Fitting an antibody to the strands of a cupin domain

A surface built from beta strands poses a mixed chemical problem. Its oily side chains need covering, while any polar groups buried along with them need hydrogen-bond partners to replace water. The site here, on a cupin type-2 domain-containing protein from an Acidobacteriota bacterium, is of this kind, with aromatic, leucine and methionine side chains lying near glutamines.

The target sequence: MDDWEVTVSYVDYPPGRVGTAHHHPGFVLAYVLEGSVVTKISGQGEEKTYATGQMFYEQPGATHEVSRNASQTQPARLLAMIFAKKGLPLTTQGPARGGV

The starting antibody Fv: VH: EVQLVQSGAEVKKPGESLKISCKGSGYSFTDYFIGWVRQMPGKGLEWMGFILPGPGFTNYAPSFQGQVTISADKSISTAYLQWSSLKASDTAMYYCARLPVNGGVNALDSWGQGTLVTVSS VL: DIQMTQSPSSLSASVGDRVTITCRASQSINKVLAWYQQKPGKAPKLLIYAASTLQSGVPSRFSGSGSGTDFTLTISSLQPEDFATYYCQQMLLFTITFGQGTKVEIK

Computed backbone of the complex, before any changes:
């Protein structure tokens, strides 16, 4: 872990929230603290719904293609640990460079 | 086929160091957590902690923090559990296991065969 | 720290019996609960994850239920190969805790 920085934050999804595609040069560990989210991560297959208490891993260079609240009526919240190499951005808009 | 193959049994004296290994094959080694579980003779399962080998991210159960080191060498798909100074109370079976979390698994879906460590004076 | 308490600690049963093992968490773990089977001298084997999802290759006589704090593993018709010790496990955040185990023995 010598070259990695980590940012730990909450990611809030109001009911019906839909995010935009983005990617991380590093990786992400995310934990659902409240509600449910729908996620599609490149290289990991179809959309999956993650409920409170579940987590997901976004491998280095993956595109977070789908990111939305699974509910139109209930909020959702993630605890996100975003790992990046020193001097690189934590999150970059759009698909990962090199093929996705 | 996912396989986790552990190093062989060890007989040690108190105060000696030890590093045991767990080699994974049949899957993307760097993309899955590897956990370690202790089972003392005649006892239940105890969680020790994990490593995510790609970035080297580790997490330890509170009772094992500072007592062991979990590491990995991703170039040879191998995770390690290490003691700097063994105690007789470290006598146990030690398992490595793969810990998928994506898809909501959050469970140890493939286990090594175990490494018996015996520490006696 | 989340404590997982299994009940009973041991039981005796005959082939063909319906067996029920319970697991209680000291606080809500939603459905983040797994069940394992361990036979003497062998590594544990995952049976069920996410409280009720059957692991691939596990016989359908095994089922799991529950949410929150109370969970149940059921074996609908006990077979000779099912005599083993069973453990529940939670994973809220990054920490895993196992139950103390339930030994299922031949009557």
């Amino acid at each position: 872990m010598d070259d990695w920085e980590v940012t730990v934050s909450y990611v809030d999804y109001p009911p019906g929230r839909v995010g935009t595609a983005h990617h991380h040069p590093g990786f992400v560990l995310a934990y659902v603290l409240e509600g449910s989210v729908v996620t599609k991560i490149s290289g990991q297959g179809e959309e999956k719904t993650y409920a409170t208490g579940q987590m997901f891993y976004e491998q280095p260079g993956a595109t977070h293609e789908v990111s939305r609240n699974a509910s139109q009526t209930q909020p959702a919240r993630l605890l996100a640990m975003i790992f990046a190499k020193k001097g690189l951005p934590l999150t970059t808009q759009g698909p990962a460079r090199g093929g996705v | 086929e996912v396989q986790l193959v552990q190093s062989g049994a060890e007989v040690k004296k108190p105060g000696e160091s030890l590093k045991i290994s767990c080699k994974g094959s049949g899957y993307s080694f760097t993309d899955y957590f590897i956990g370690w579980v202790r089972q003392m003779p005649g006892k239940g399962l105890e969680w020790m902690g994990f490593i995510l080998p790609g970035p080297g991210f580790t997490n330890y159960a509170p009772s094992f923090q500072g007592q062991v080191t979990i590491s990995a060498d991703k170039s040879i798909s191998t995770a390690y559990l290490q003691w700097s100074s063994l105690k007789a109370s470290d006598t146990a079976m030690y398992y490595c296991a793969r810990l998928p979390v994506n898809g909501g698994v959050n469970a140890l879906d493939s286990w090594g065969q175990g490494t018996l460590v015996t520490v006696s004076s | 720290d989340i404590q997982m308490t299994q009940s009973p600690s041991s039981l005796s049963a005959s082939v063909g019996d319906r067996v029920t093992i319970t697991c209680r968490a000291s606080q809500s773990i939603n459905k983040v609960l797994a069940w394992y089977q361990q036979k003497p001298g062998k590594a544990p084997k995952l049976l069920i994850y996410a409280a009720s999802t059957l692991q691939s290759g596990v016989p359908s006589r095994f089922s799991g239920s529950g949410s929150g704090t109370d969970f149940t593993l059921t074996i609908s018709s006990l077979q000779p190969e099912d005599f083993a010790t069973y453990y529940c496990q939670q994973m809220l955040l990054f920490t895993i805790t196992f139950g103390q185990g339930t030994k299922v023995e031949i009557k």

The structures and binding outcomes described here are all predictions, with no affinity experiments behind them. Antibody residues are marked HC for heavy chain or LC for light chain and numbered sequentially along each chain; unmarked residues belong to the target. Each design is made from the best design so far and compared with it.

At the start, HC Phe33, HC Leu52, HC Pro55 and HC Phe57 cover a hydrophobic patch that includes Trp4, Phe27, Leu29, Tyr57 and Phe83. CDR-H3 reaches Gln44, Tyr50 and the strand from Met55 to Tyr57, while CDR-L3 lies against Tyr31, Leu29, Met55 and Met81.

1. HC G104T, in CDR-H3, is predicted to be harmless but no help. The glycine only grazes Tyr50 and Gln54, whereas threonine rests against Gln54 and hydrogen-bonds to it through its own backbone. Nearby, HC Phe33 and HC Leu99 gain contact with Met55 as HC Val101 moves from Met55 to Tyr57, and LC Asn30 leaves Thr52. The gains and losses may simply cancel, and the starting design stays.

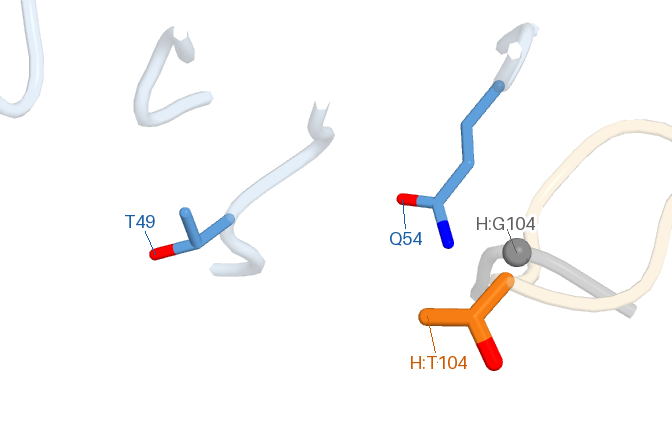
HC G104T beside Thr49 and Gln54, with the old side chain gray, the new one orange and target residues blue. These views use one predicted model apiece and draw its polar contacts as dashes; the discussion ignores those that don't recur across predictions.

2. With HC L52M, in CDR-H2, computed binding hardly moves. Leucine touches Tyr57, and the longer, flexible methionine reaches Phe27 as well. Its neighbors adjust: HC Phe33 adds Tyr57, HC Pro55 adds Pro60, and HC Phe57 trades Leu29 for Phe27. The light chain, however, loses touch with Thr52 and Met55, which may offset the wider coverage. The mutation is not kept.

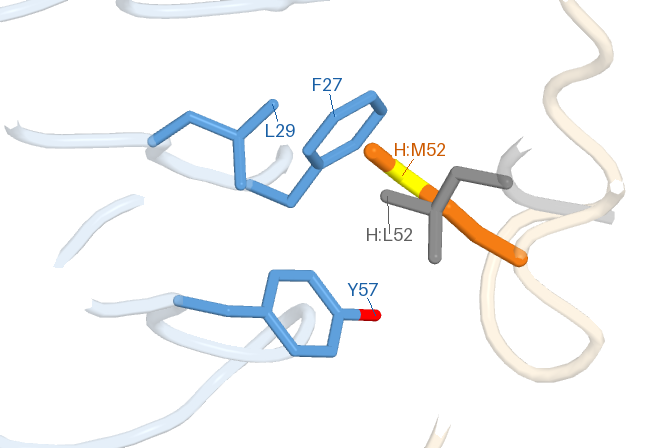
HC L52M with Phe27, Leu29 and Tyr57.

3. LC L93I, in CDR-L3, is expected to hurt. The leucine leans on Tyr31 and makes a backbone hydrogen bond to it; with isoleucine, the complex cannot be modelled reliably. The two residues are isomers, so shape is the likely issue. Isoleucine branches right next to the backbone and could crowd the approach to Tyr31. The leucine stays.

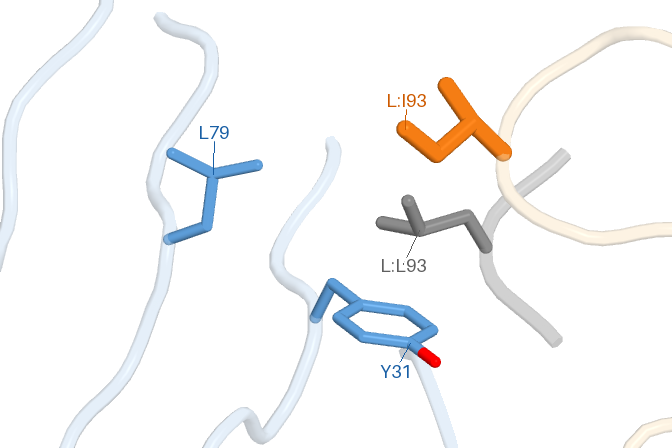
LC L93I with Tyr31 and Leu79.

4. The pair HC L52I, in CDR-H2, and LC T53S, in CDR-L2, is expected to enhance affinity. HC Ile52 touches both Phe27 and Tyr57, and its heavy-chain neighbors adjust as they do around methionine. This time LC Phe94 keeps its contact with Met55. Neither threonine nor serine at LC position 53 engages the target steadily. A compact, less flexible side chain against the aromatic rings is a plausible explanation, though the mutations are not tested apart. Both carry forward in the best design so far.

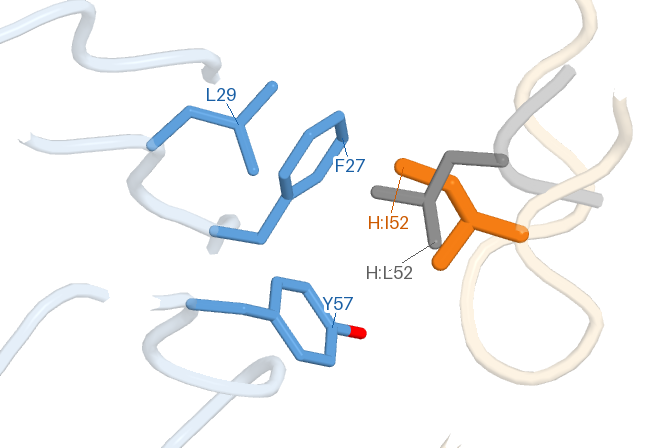
HC L52I with Phe27, Leu29 and Tyr57.

5. Combining HC F33H, in CDR-H1, with HC I52R ranks far worse. HC Phe33 had covered Leu29 and Tyr57, and HC Ile52 had covered Phe27 and Tyr57. The variant has no dependable binding position. A polar ring and a long, charged side chain are probably costly to bury on such an oily patch, but either could be responsible. Both are dropped.

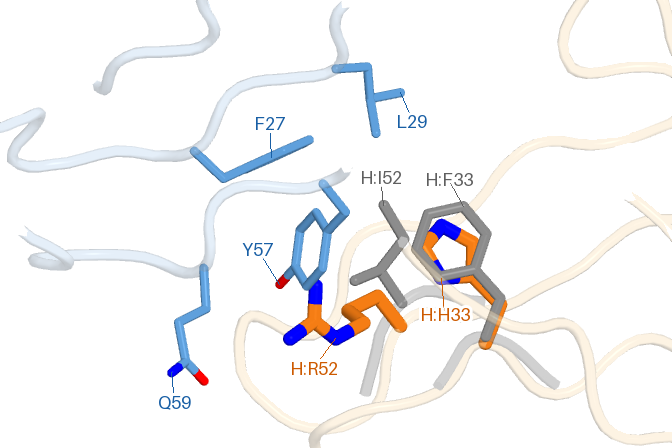
HC I52R and HC F33H laid onto the earlier design's pose, with Phe27, Leu29, Tyr57 and Gln59.

6. Computed binding goes up when HC N106T and HC A107G, in CDR-H3, join LC M91L and LC T95L, in CDR-L3. HC Asn106 had only brushed Met55; threonine sits against it and hydrogen-bonds to its backbone. With both a methyl and a hydroxyl, threonine suits a spot where an oily side chain lies beside available backbone. LC Leu91 makes a backbone hydrogen bond to Tyr31 that the methionine lacked, while HC position 107 and LC position 95 stay off the target. HC Phe33 and HC Leu99 also close in on Met55, and HC Phe57 reaches Trp4, although HC Asn102 loses Phe56. The credit cannot be divided, and all four mutations are kept.

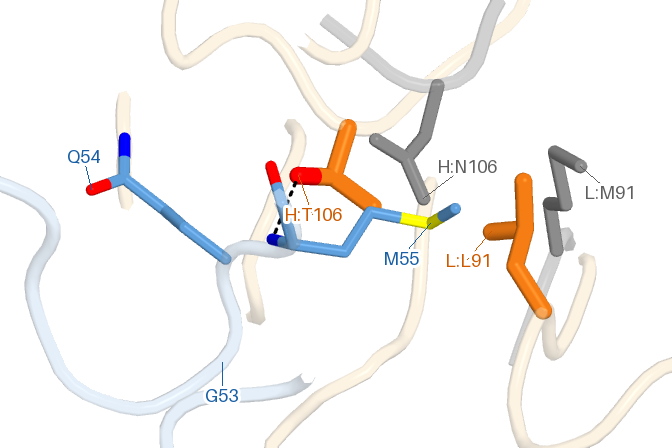
HC N106T and LC M91L, with Gly53, Gln54 and Met55.

7. LC N30Q, in CDR-L1, is expected to reduce affinity sharply. In the best design so far, the asparagine touches Leu33 and hydrogen-bonds to its backbone. Glutamine, one methylene longer, still touches Leu33 but bonds to Tyr10 instead. CDR-H3 gains backbone bonds to Met55 and Tyr57, yet HC Pro55 loses Trp4 and Pro60, and HC Phe33 loses Met55. The extra reach seems to redirect the amide and disturb the fit across the interface, so asparagine remains.

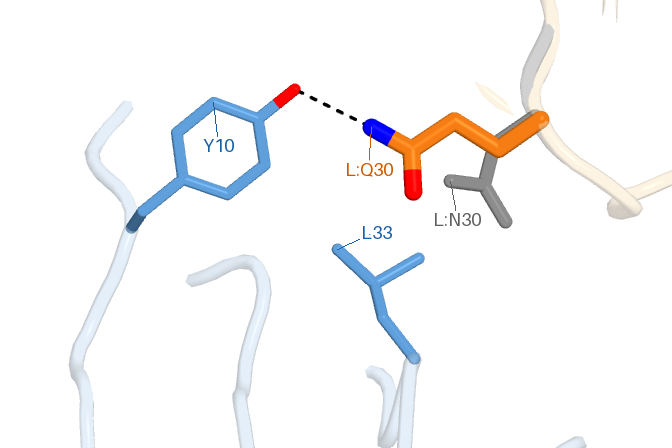
LC N30Q with Tyr10 and Leu33, the old binder laid onto the new pose.

8. Together, LC Y49R, in the framework, and LC L93Q are predicted to be very harmful. LC Tyr49 had only skimmed Gln54, but LC Leu93 had been nestled against Leu79 and Met81, with its backbone bonded to Tyr31. No trustworthy pose emerges for the variant. Placing an amide among those hydrophobic side chains is a likely cause, given the sensitivity seen in design 3, though the arginine may contribute. Neither is retained.

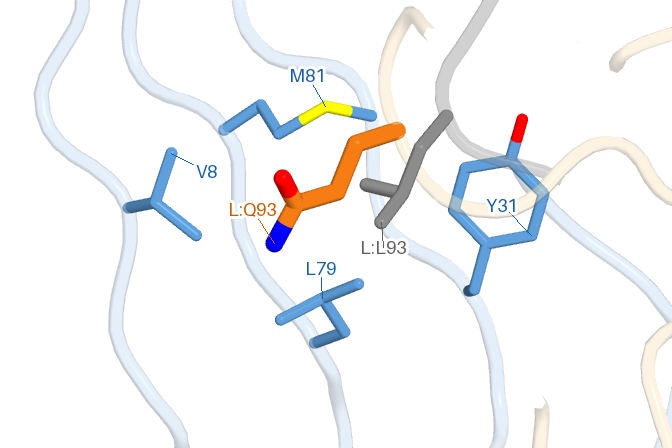
LC L93Q with Val8, Tyr31, Leu79 and Met81.

9. HC G104Q with LC L91A sends computed binding far down. The backbone bond from HC Gly104 to Gln54 gives way to a bond from glutamine to the backbone of Gly53, and LC Ala91 lacks the leucine's bond to Tyr31. The antibody shifts, gaining CDR-H3 contacts with Met55 and Tyr31 while HC Ile52 leaves Tyr57, HC Pro55 leaves Trp4 and HC Phe33 leaves Met55. Since threonine was tolerated at HC position 104, glycine does not appear essential. Glutamine may be too long, or alanine too small to support its loop. The pair is set aside.

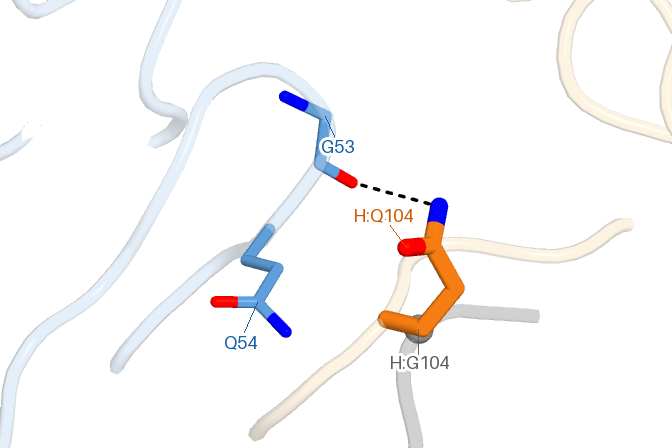
HC G104Q with Gly53 and Gln54, the old binder laid onto the new pose.

10. A design carrying HC L99I, in CDR-H3, and LC Y49W ranks about the same. Isoleucine gives up most of the leucine's contact with Met55, while the broad tryptophan ring meets Gln54 more fully than tyrosine did. HC Thr106 switches its hydrogen bond from the Met55 backbone to that of Gly53, and LC Val32 loses Gly53. This looks like an even trade, and the best design so far is unchanged.

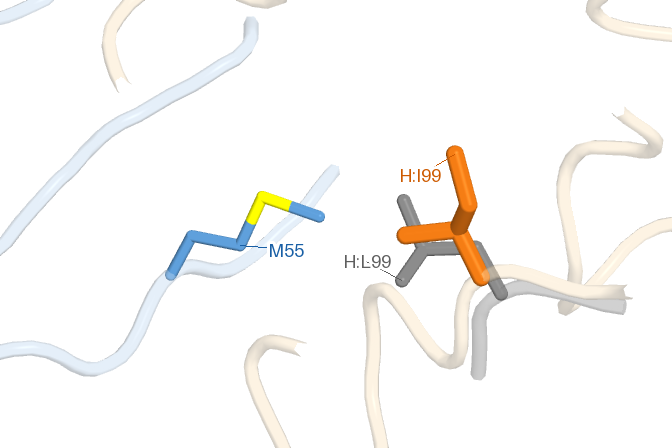
HC L99I beside Met55.

11. LC L91K and LC L92M, side by side in CDR-L3, are expected to hurt badly. Both leucines had engaged Tyr31, the first through its backbone and the second by nonpolar contact. The variant's placement is too uncertain to read new contacts from. Burying a lysine charge here could be expensive, though the methionine's effect cannot be separated. Both leucines stay.

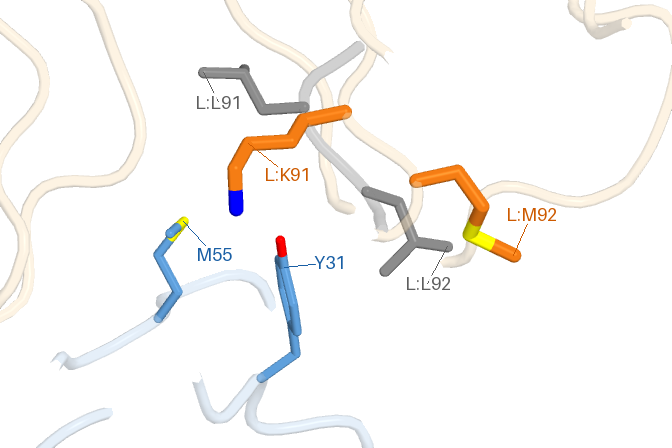
LC L91K and LC L92M laid onto the earlier design's pose, with Tyr31 and Met55.

12. Pairing HC P100D, in CDR-H3, with LC F94L, in CDR-L3, is predicted to be helpful. HC position 100 has no lasting target contact before or after. LC Phe94 had touched Leu29, Met81 and Phe83, and the smaller leucine keeps just Met81 in this model, so local contacts do not explain the gain. Elsewhere, HC Val101 forms a backbone-to-backbone hydrogen bond with Tyr57 and HC Asp31 bonds to Gln59, while HC Phe33 loses Met55. Removing proline may let CDR-H3 settle against the strand, although that effect is not isolated. Both mutations carry forward.

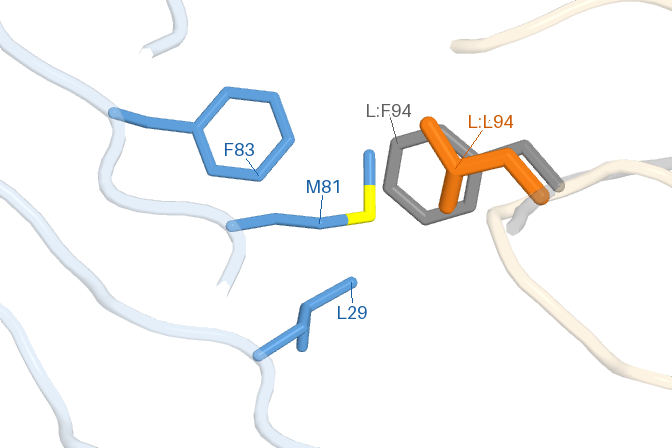
LC F94L with Leu29, Met81 and Phe83.

13. Computed binding drops steeply with HC G104P and LC L93R. Proline touches Gln54 but lacks the glycine's backbone bond to it, as might be expected of a residue with no backbone NH. Arginine keeps none of LC Leu93's contacts with Tyr31, Leu79 and Met81. The pose moves, and despite new contacts at Met1 and Met55, HC Val101 loses its bond to Tyr57 and HC Asn102 its bonds to Gln44 and Lys48. Either mutation could unseat the antibody, and neither is kept.

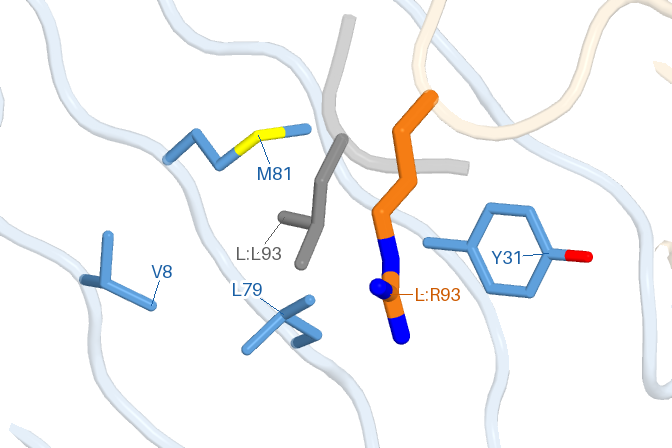
LC L93R with Val8, Tyr31, Leu79 and Met81.

14. On its own, HC D31V, in CDR-H1, ranks better. The aspartate's hydrogen bond to Gln59 disappears, and valine settles against Gln44. HC Asn102 also draws closer to Gln44, resting against it and adding a bond to its backbone. An exposed hydrogen bond competes with water and may be worth little, whereas valine may help hold this target loop against CDR-H3. This becomes the best design so far.

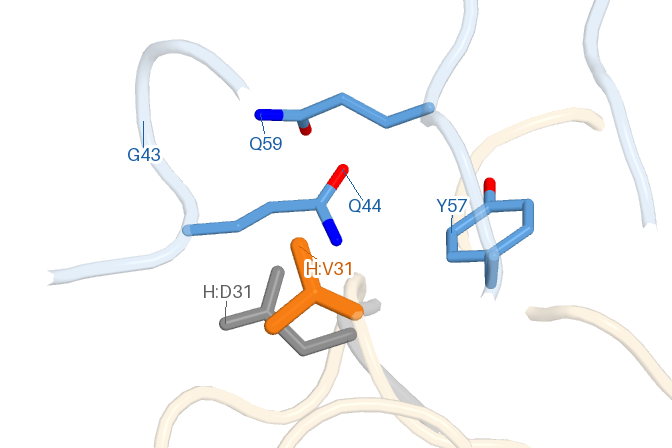
HC D31V with Gly43, Gln44, Tyr57 and Gln59.

15. HC N102L, in CDR-H3, is expected to reduce affinity. Asparagine had hydrogen-bonded to both the side chain and backbone of Gln44, with its own backbone bonded to Lys48 and Tyr50. Leucine keeps the Tyr50 bond and still touches Gln44, but the other bonds go. HC Val31 also loses Gln44, and LC Leu93 loses its packing against Tyr31. Because the two side chains are similar in size, the missing amide probably accounts for the loss. Asparagine stays.

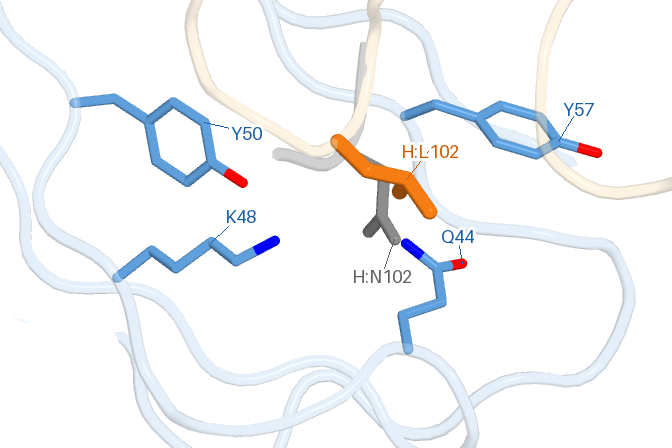
HC N102L with Gln44, Lys48, Tyr50 and Tyr57.

16. The set HC F33Y, HC F57V, HC T106I and LC L91Y is predicted to be strongly harmful. HC Phe33 had covered Leu29 and Tyr57; HC Phe57, in CDR-H2, had spanned Trp4, Phe27 and Phe83; HC Thr106 had bonded to the Met55 backbone; and LC Leu91 by now only grazed Tyr31. The variant cannot be placed with confidence. Valine offers less surface than phenylalanine, isoleucine lacks threonine's hydroxyl, and the tyrosines add bulk and polar groups. Any of these could matter, and none is adopted.

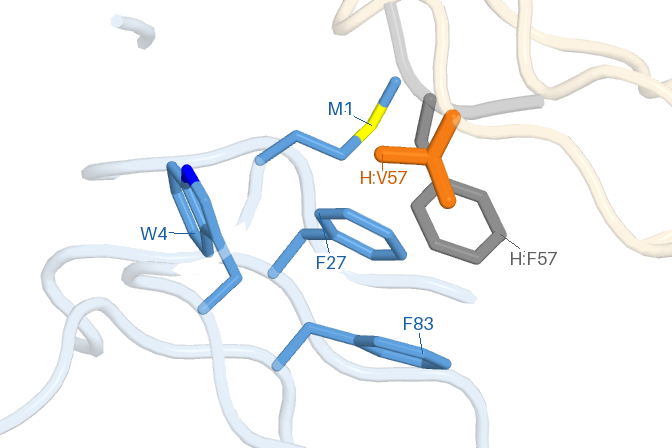
HC F57V with Met1, Trp4, Phe27 and Phe83.

The best design overall is design 14, which ranks far better than the start and has a confidently predicted interface. It carries HC D31V, L52I, P100D, N106T and A107G, along with LC T53S, M91L, F94L and T95L.

Its sequence: VH: EVQLVQSGAEVKKPGESLKISCKGSGYSFTVYFIGWVRQMPGKGLEWMGFIIPGPGFTNYAPSFQGQVTISADKSISTAYLQWSSLKASDTAMYYCARLDVNGGVTGLDSWGQGTLVTVSS VL: DIQMTQSPSSLSASVGDRVTITCRASQSINKVLAWYQQKPGKAPKLLIYAASSLQSGVPSRFSGSGSGTDFTLTISSLQPEDFATYYCQQLLLLLITFGQGTKVEIK

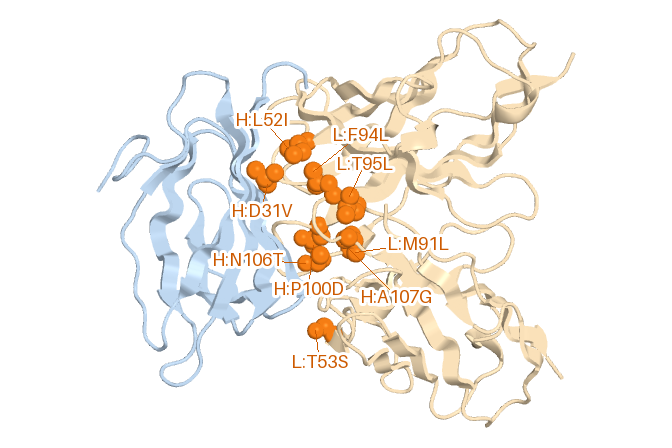
The final complex, with the target pale blue, the antibody pale orange and the side chains that differ from the start as orange spheres.

For this target, the predictions favor nonpolar cover over the hydrophobic strands. HC Phe33, HC Ile52, HC Pro55 and HC Phe57 supply it around Trp4, Phe27, Leu29, Tyr57 and Phe83. Leucines at LC positions 92 to 94 cover Tyr31, Leu79 and Met81, and in the final model LC Leu94 reaches Leu29 and Phe83 too. Shape matters most clearly at LC position 93, where even isoleucine ranks below leucine.

Around that core, the predictions favor short polar side chains that meet target backbone: HC Asn102 at Gln44, HC Thr106 at Met55 and LC Asn30 at Leu33. They also favor a small hydrophobic residue at HC position 31, beside Gln44, and a CDR-H3 backbone free to bond with Gln54 and Tyr57. The changes to avoid are lengthening LC Asn30, removing the amide of HC Asn102 and, on the evidence of combined mutations, putting charged or polar side chains on the oily patches or proline at HC position 104.